The surface this binder covers is mostly helical, a patch of greasy and aromatic side chains dotted with charged ones. It belongs to an Hpt domain-containing protein from Balneolaceae, and the sequence may be just one domain of that protein.

Target: MLKLDLSYLEDITGGDAEVIQEMLILFIEDIPQQISEIKEAIQGNNLEEMASHAHKLKPTLQYVGLSEAYEIVKNLEQIGKSGEGKENVKELFQKLERNSEEFMPVLKSHASSLD

The binder is a nanobody, numbered sequentially along its chain rather than by an antibody scheme.

Starting design: QVQLQESGGGLVQAGGSLRLSCAASGNIDSFDAAGWYRQAPGKEREFVASIIVLDITLYADSVKGRFTISRDNAKNTVYLQMNSLKPEDTAVYYCAVSLEPSIKKARDVTYWGQGTQVTVSS

All structures and effects on binding described here come from computation, not experiment.

At the start, the binder's CDR2 loop lays Ile52, Val53, Leu54 and Ile56 across a patch that includes the target's Met23, Leu26, Phe27 and Tyr63. CDR3 meets the target's Tyr8, Asp11, Ile12, Gln62 and Tyr63, while CDR1 touches its Pro59. Each candidate changes the binder and is compared with the working design, the best one so far.

Does isoleucine in place of Lys104 sacrifice binding strength?

Result: No, predicted strength is preserved. This CDR3 lysine hydrogen-bonds to the backbone of the target's Ile12, whereas isoleucine packs against that residue. The trade appears roughly even, and the working design keeps its lysine.

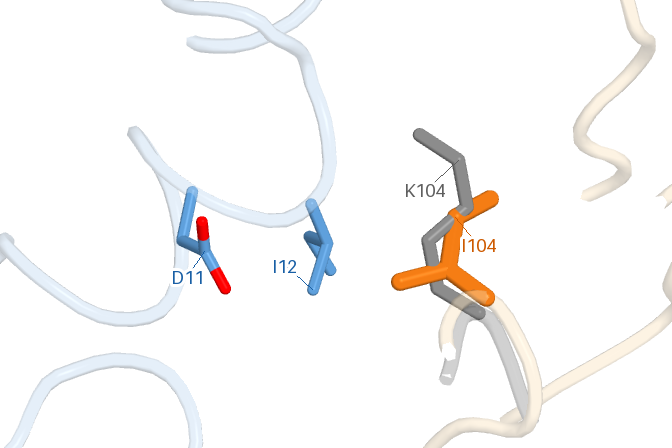
Isoleucine in place of Lys104 beside the target's Asp11 and Ile12, with the old side chain gray, the new one orange and target residues blue. Dashes in these pictures mark polar contacts in a single prediction; the text goes by what most predictions agree on, which may be fewer bonds.

Does the candidate with valine in place of Leu58 lose affinity for the target?

Result: Yes, predicted affinity is lost. Leucine, in CDR2, only grazes the target's Ile12, and valine packs against it, so the contacts do not explain the decline. Leucine stays.

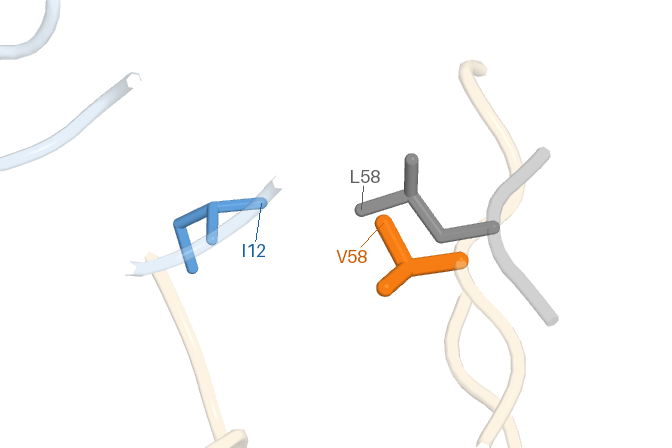
Valine in place of Leu58, with the target's Ile12.

With tryptophan in place of Val53 and tyrosine in place of Lys104, is the target held more firmly?

Result: No, far less firmly in the prediction, and both changes are dropped. Val53 nestles against the target's Phe27, Pro59 and Tyr63, where a bulky double ring may not fit. That remains a guess, since two residues change and the candidate cannot be placed reliably on the target.

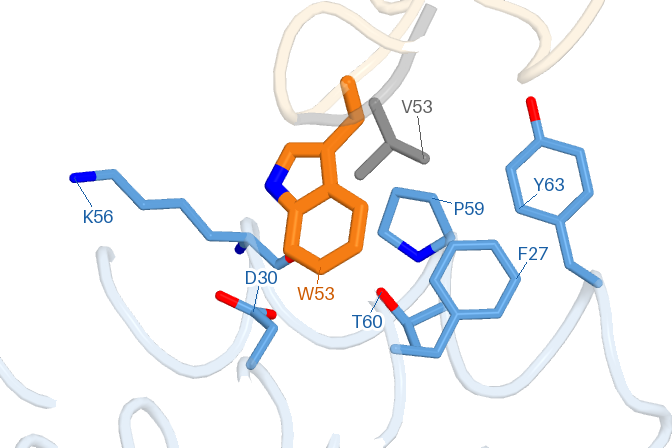
Tryptophan in place of Val53, with the target's Phe27, Asp30, Lys56, Pro59, Thr60 and Tyr63.

Where does isoleucine in place of Leu54 belong: stronger binder, weaker binder or no change?

Result: Weaker binder, as modelled. Both side chains pack against the target's Leu26, Phe27 and Asp30. Isoleucine branches closer to the backbone and perhaps fits less comfortably, although the contacts show no difference. Leucine is retained.

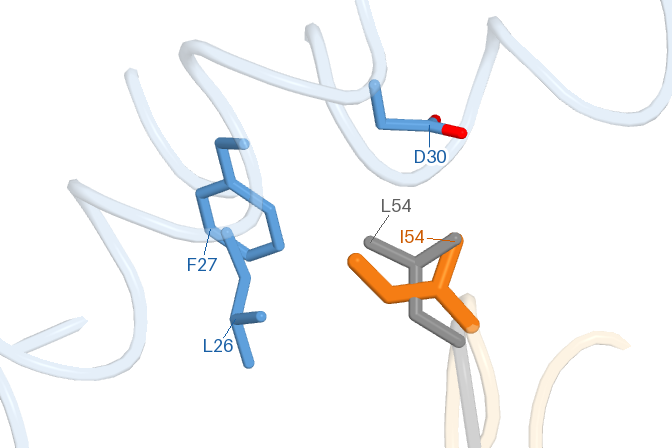
Isoleucine in place of Leu54, with the target's Leu26, Phe27 and Asp30.

If we put leucine in place of Ala34, should we expect the binder to improve?

Result: Yes, improvement is expected. Neither residue at this CDR1 position makes lasting contact with the target, so any explanation is indirect. The larger side chain might support the binding loops from within the nanobody. Leu34 joins the working design.

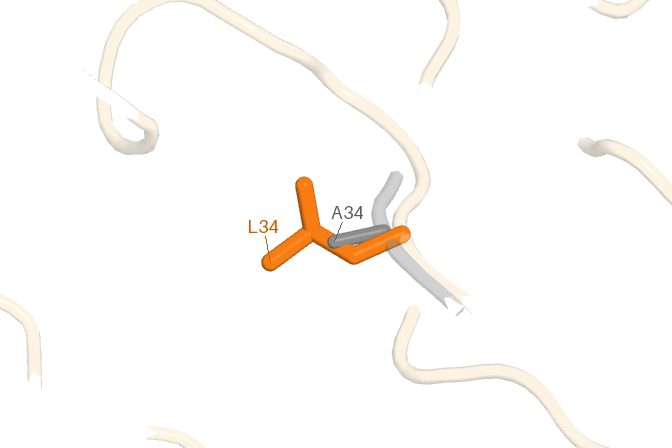
Leucine in place of Ala34, with no target residue near enough to draw.

Does leucine in place of Ser30, together with tyrosine in place of Lys105, tend to improve or spoil binding?

Result: The pair tends to improve predicted binding, and both are carried forward. In CDR3, Lys105 forms a salt bridge with the target's Asp11. Tyrosine instead hydrogen-bonds to that aspartate and packs against it, while the binder's Lys104 gains a hydrogen bond to its backbone. Position 30, in CDR1, has no consistent target contact either way. Tyrosine offers the more visible explanation, but this candidate cannot divide the credit.

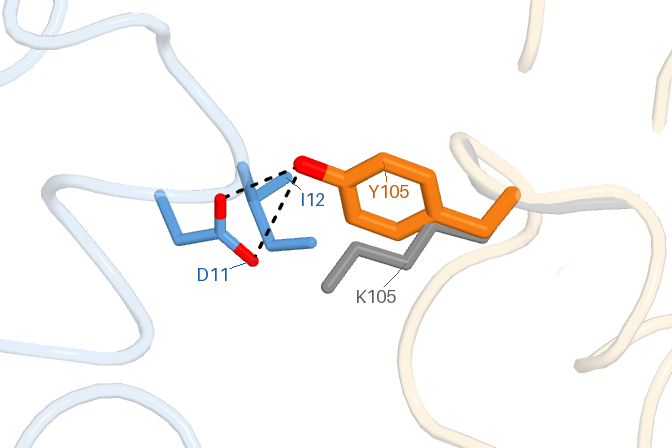
Tyrosine in place of Lys105, with the target's Asp11 and Ile12.

Does isoleucine in place of both Val53 and Pro101 sacrifice binding strength?

Result: No, computed strength is about the same. Each isoleucine keeps the old contacts, including position 101's backbone hydrogen bond to the target's Tyr63. Ile53 also reaches the target's Thr60 and Ile101 its Pro59, and the binder's Lys64 forms a salt bridge with the target's Asp16. However, the binder's Asp32 and Ser102 stop packing against the target's Pro59 and Ile12, respectively. Gains and losses seem to cancel, and the working design stands.

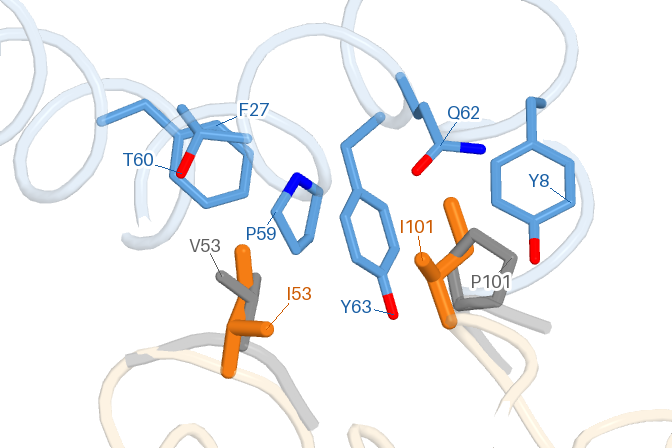
Isoleucines in place of Val53 and Pro101, with the target's Tyr8, Phe27, Pro59, Thr60, Gln62 and Tyr63.

Does the candidate with glycine in place of Ser102 and arginine in place of Tyr105 lose affinity?

Result: Yes, it loses a great deal of predicted affinity and is set aside. Glycine keeps the backbone hydrogen bond to the target's Tyr8 but, lacking a side chain, gives up the packing on its Ile12. Arginine replaces tyrosine's contacts with a salt bridge to the target's Asp11, and the binder's Lys104 loses its bond to that residue's backbone. Either change could be responsible.

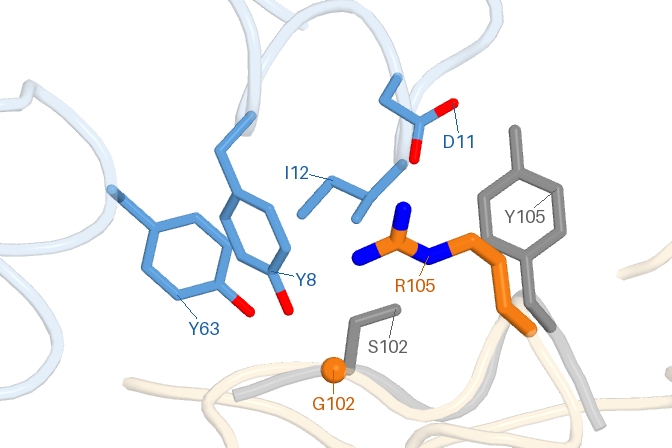
Glycine in place of Ser102 and arginine in place of Tyr105, with the target's Tyr8, Asp11, Ile12 and Tyr63.

Is the target held more firmly with isoleucine in place of both Leu54 and Lys104, plus valine in place of Pro101?

Result: No, the modelled hold is far weaker, and none is kept. Ile54 has leucine's partners, though that swap was unfavorable alone. Val101 retains proline's contacts and adds the target's Pro59, while the binder's Val53 gains the target's Thr60. Ile104 still packs on the target's Ile12 but cannot offer lysine's hydrogen bond to its Asp11 backbone, and the binder's Ser102 slips off Ile12. Replacing Lys104 may cost more now that it makes this bond, but the effects cannot be separated.

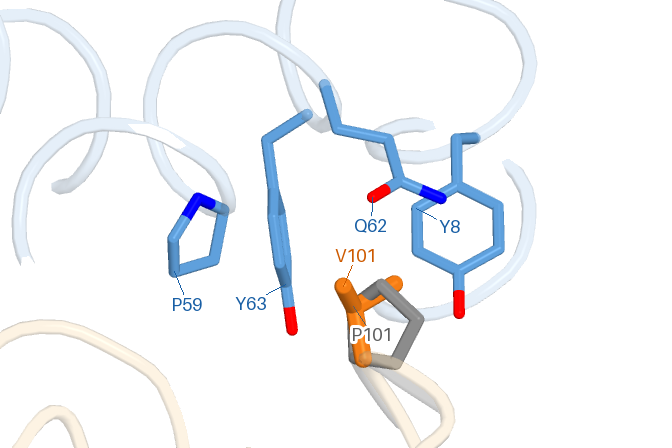
Valine in place of Pro101, with the target's Tyr8, Pro59, Gln62 and Tyr63.

Which bin suits arginine in place of Tyr105 on its own: stronger, weaker or no change?

Result: A much weaker binder, by prediction, so tyrosine stays. Arginine again forms a salt bridge with the target's Asp11, at the cost of tyrosine's packing and hydrogen bond and of the binder's Lys104 bond to the Asp11 backbone. This change can therefore do heavy damage without Gly102. An exposed charge pair competes with water, and may be worth less here than a ring that both packs and hydrogen-bonds.

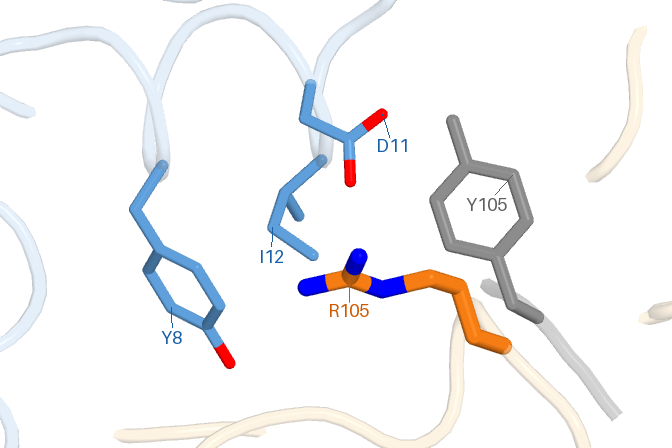
Arginine in place of Tyr105, with the target's Tyr8, Asp11 and Ile12.

If we put arginine in place of both Leu54 and Lys104, should we expect improvement?

Result: No, expect a steep decline. Arg54 gains a salt bridge with the target's Asp30 but loses its Phe27, and the neighboring binder residue Val53 lets go of the target's Pro59. Arg104 packs on the target's Ile12 without lysine's hydrogen bond to the Asp11 backbone. The new charge pair apparently cannot repay these losses, and neither arginine is adopted.

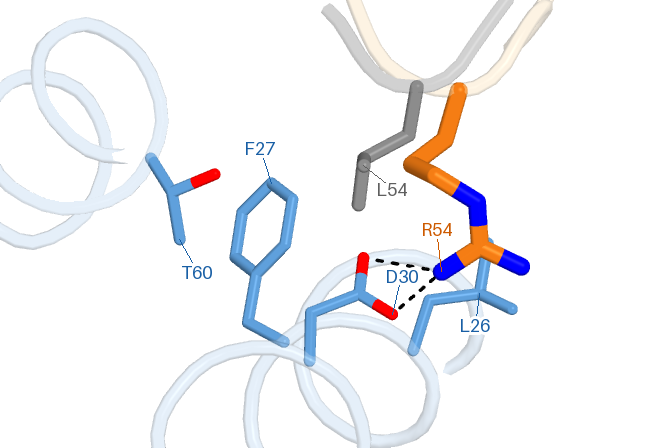
Arginine in place of Leu54, with the target's Leu26, Phe27, Asp30 and Thr60.

Do phenylalanine in place of Leu58, aspartate in place of Leu99 and serine in place of Thr110 tend to improve or spoil binding?

Result: Together they tend to improve it in the model, and all three enter the working design. Leu58 merely brushes the target's Ile12 and Val19, whereas phenylalanine packs against its Thr13 and Met23. Aromatic rings often sit well against methionine, making this a plausible source of the gain. Positions 99 and 110, in CDR3, make no persistent target contact before or after, but could contribute indirectly.

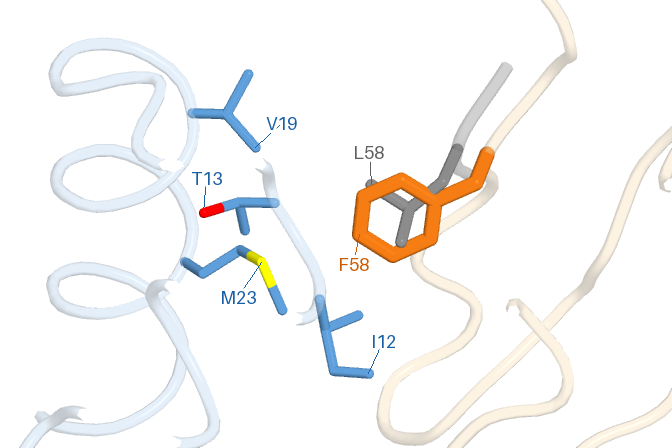
Phenylalanine in place of Leu58, with the target's Ile12, Thr13, Val19 and Met23.

Do threonine in place of Ile52, alanine in place of Val53 and tyrosine in place of Leu54 sacrifice binding strength?

Result: Yes, much of the predicted strength is sacrificed, and the trio is discarded. The original CDR2 residues cover the target's Leu26, Phe27, Asp30, Pro59 and Tyr63. Making one more polar, one smaller and one bulkier probably disrupts that fit, but no trustworthy bound arrangement emerges to show how.

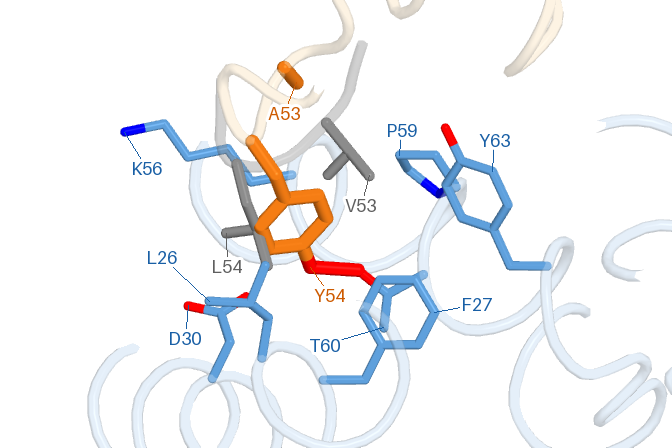
Alanine in place of Val53 and tyrosine in place of Leu54, with the target's Leu26, Phe27, Asp30, Lys56, Pro59, Thr60 and Tyr63.

Does the candidate with asparagine in place of Asp32 and leucine in place of Tyr105 lose affinity?

Result: Yes, computed affinity falls sharply, and the working design is unchanged. In CDR1, asparagine packs on the target's Pro59 as aspartate does. Leu105, which has no hydroxyl, loses steady contact with the target, and the binder's Lys104 again loses its bond to the target's Asp11 backbone. Suspicion falls on position 105, though removing the charge at 32 may also matter.

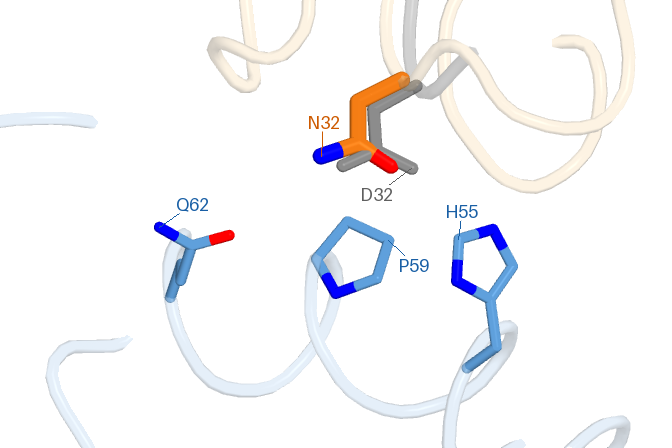
Asparagine in place of Asp32, with the target's His55, Pro59 and Gln62.

Is the target held more firmly with isoleucine in place of Leu30, glutamate in place of Asp32 and arginine in place of Tyr105?

Result: No, it is predicted to be held far less firmly, so none is adopted. The CDR1 contacts look much the same: position 30 skims the target's His55, and position 32 packs on its Pro59. Arg105 this time has no stable target contact. Given its effect alone, it is the likeliest cause.

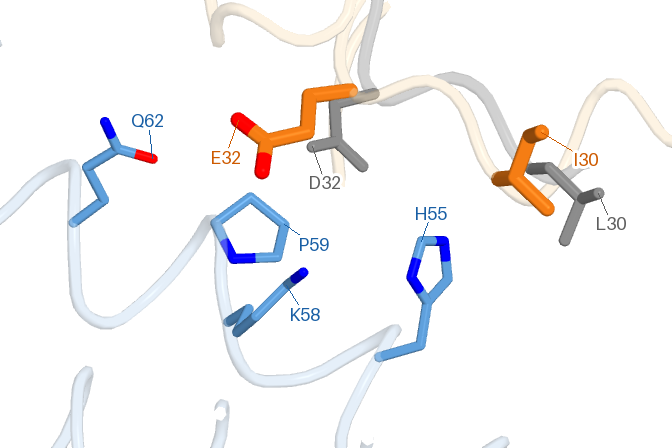
Isoleucine in place of Leu30 and glutamate in place of Asp32, with the target's His55, Lys58, Pro59 and Gln62.

Where do aspartate in place of Leu30, asparagine in place of Phe58 and arginine in place of Tyr105 land together: stronger, weaker or no change?

Result: Much weaker, as computed, and all are dropped. The changes remove the leucine near the target's His55, the ring against its Thr13 and Met23, and the ring against its Asp11. Losing that packing could explain the fall, but the model finds no dependable placement from which to read new contacts.

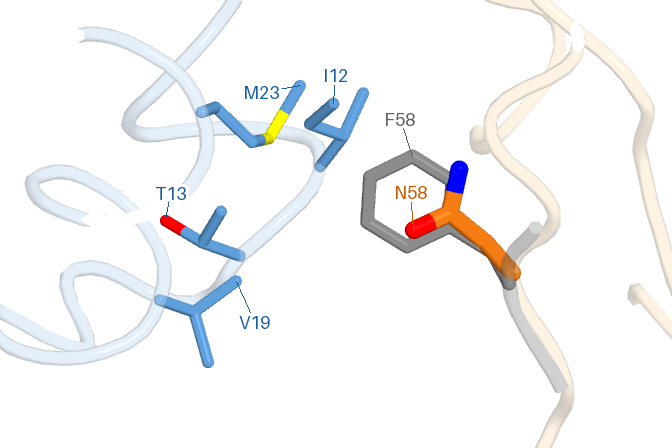
Asparagine in place of Phe58, with the target's Ile12, Thr13, Val19 and Met23.

The best design overall is the working design that carries Leu30, Leu34, Phe58, Asp99, Tyr105 and Ser110. It is predicted to bind far better than the start, with a confidently modelled interface.

Final design: QVQLQESGGGLVQAGGSLRLSCAASGNIDLFDALGWYRQAPGKEREFVASIIVLDITFYADSVKGRFTISRDNAKNTVYLQMNSLKPEDTAVYYCAVSDEPSIKYARDVSYWGQGTQVTVSS

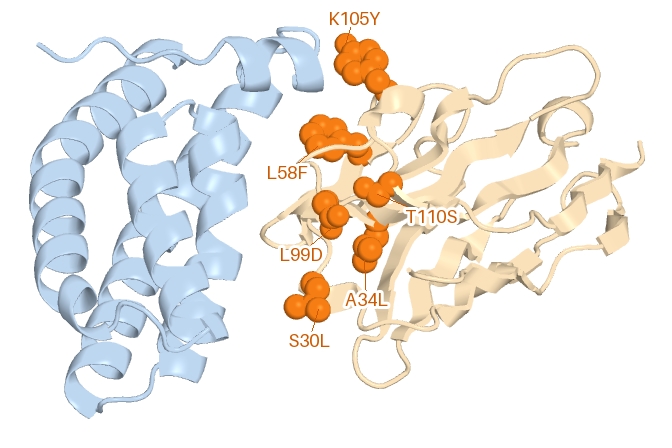
The whole final complex, with the target pale blue, the binder pale orange and side chains that differ from the start shown as orange spheres.

For this target, the predictions favor a closely fitted hydrophobic CDR2. The binder's Ile52, Val53, Leu54 and Ile56 cover the target's Met23, Leu26, Phe27, Pro59 and Tyr63, with leucine preferred over isoleucine at 54. An aromatic ring at binder position 58 extends the packing to the target's Thr13 and Met23, though its benefit is seen only alongside other changes. In CDR1, Asp32 rests on the target's Pro59, and leucine at 34 is favored despite making no steady contact.

In CDR3, the predictions favor packing combined with hydrogen bonds. The binder's Pro101 sits against the target's Tyr8, Gln62 and Tyr63, Ser102 rests on its Ile12, and Lys104 bonds to the backbone of its Asp11 and Ile12. Binder position 105 is best served by a tyrosine that both touches and hydrogen-bonds to that aspartate. The predictions argue against shrinking position 58 to valine, drastically resizing the central CDR2 side chains, or giving up good packing for a salt bridge to the target's Asp11 or Asp30.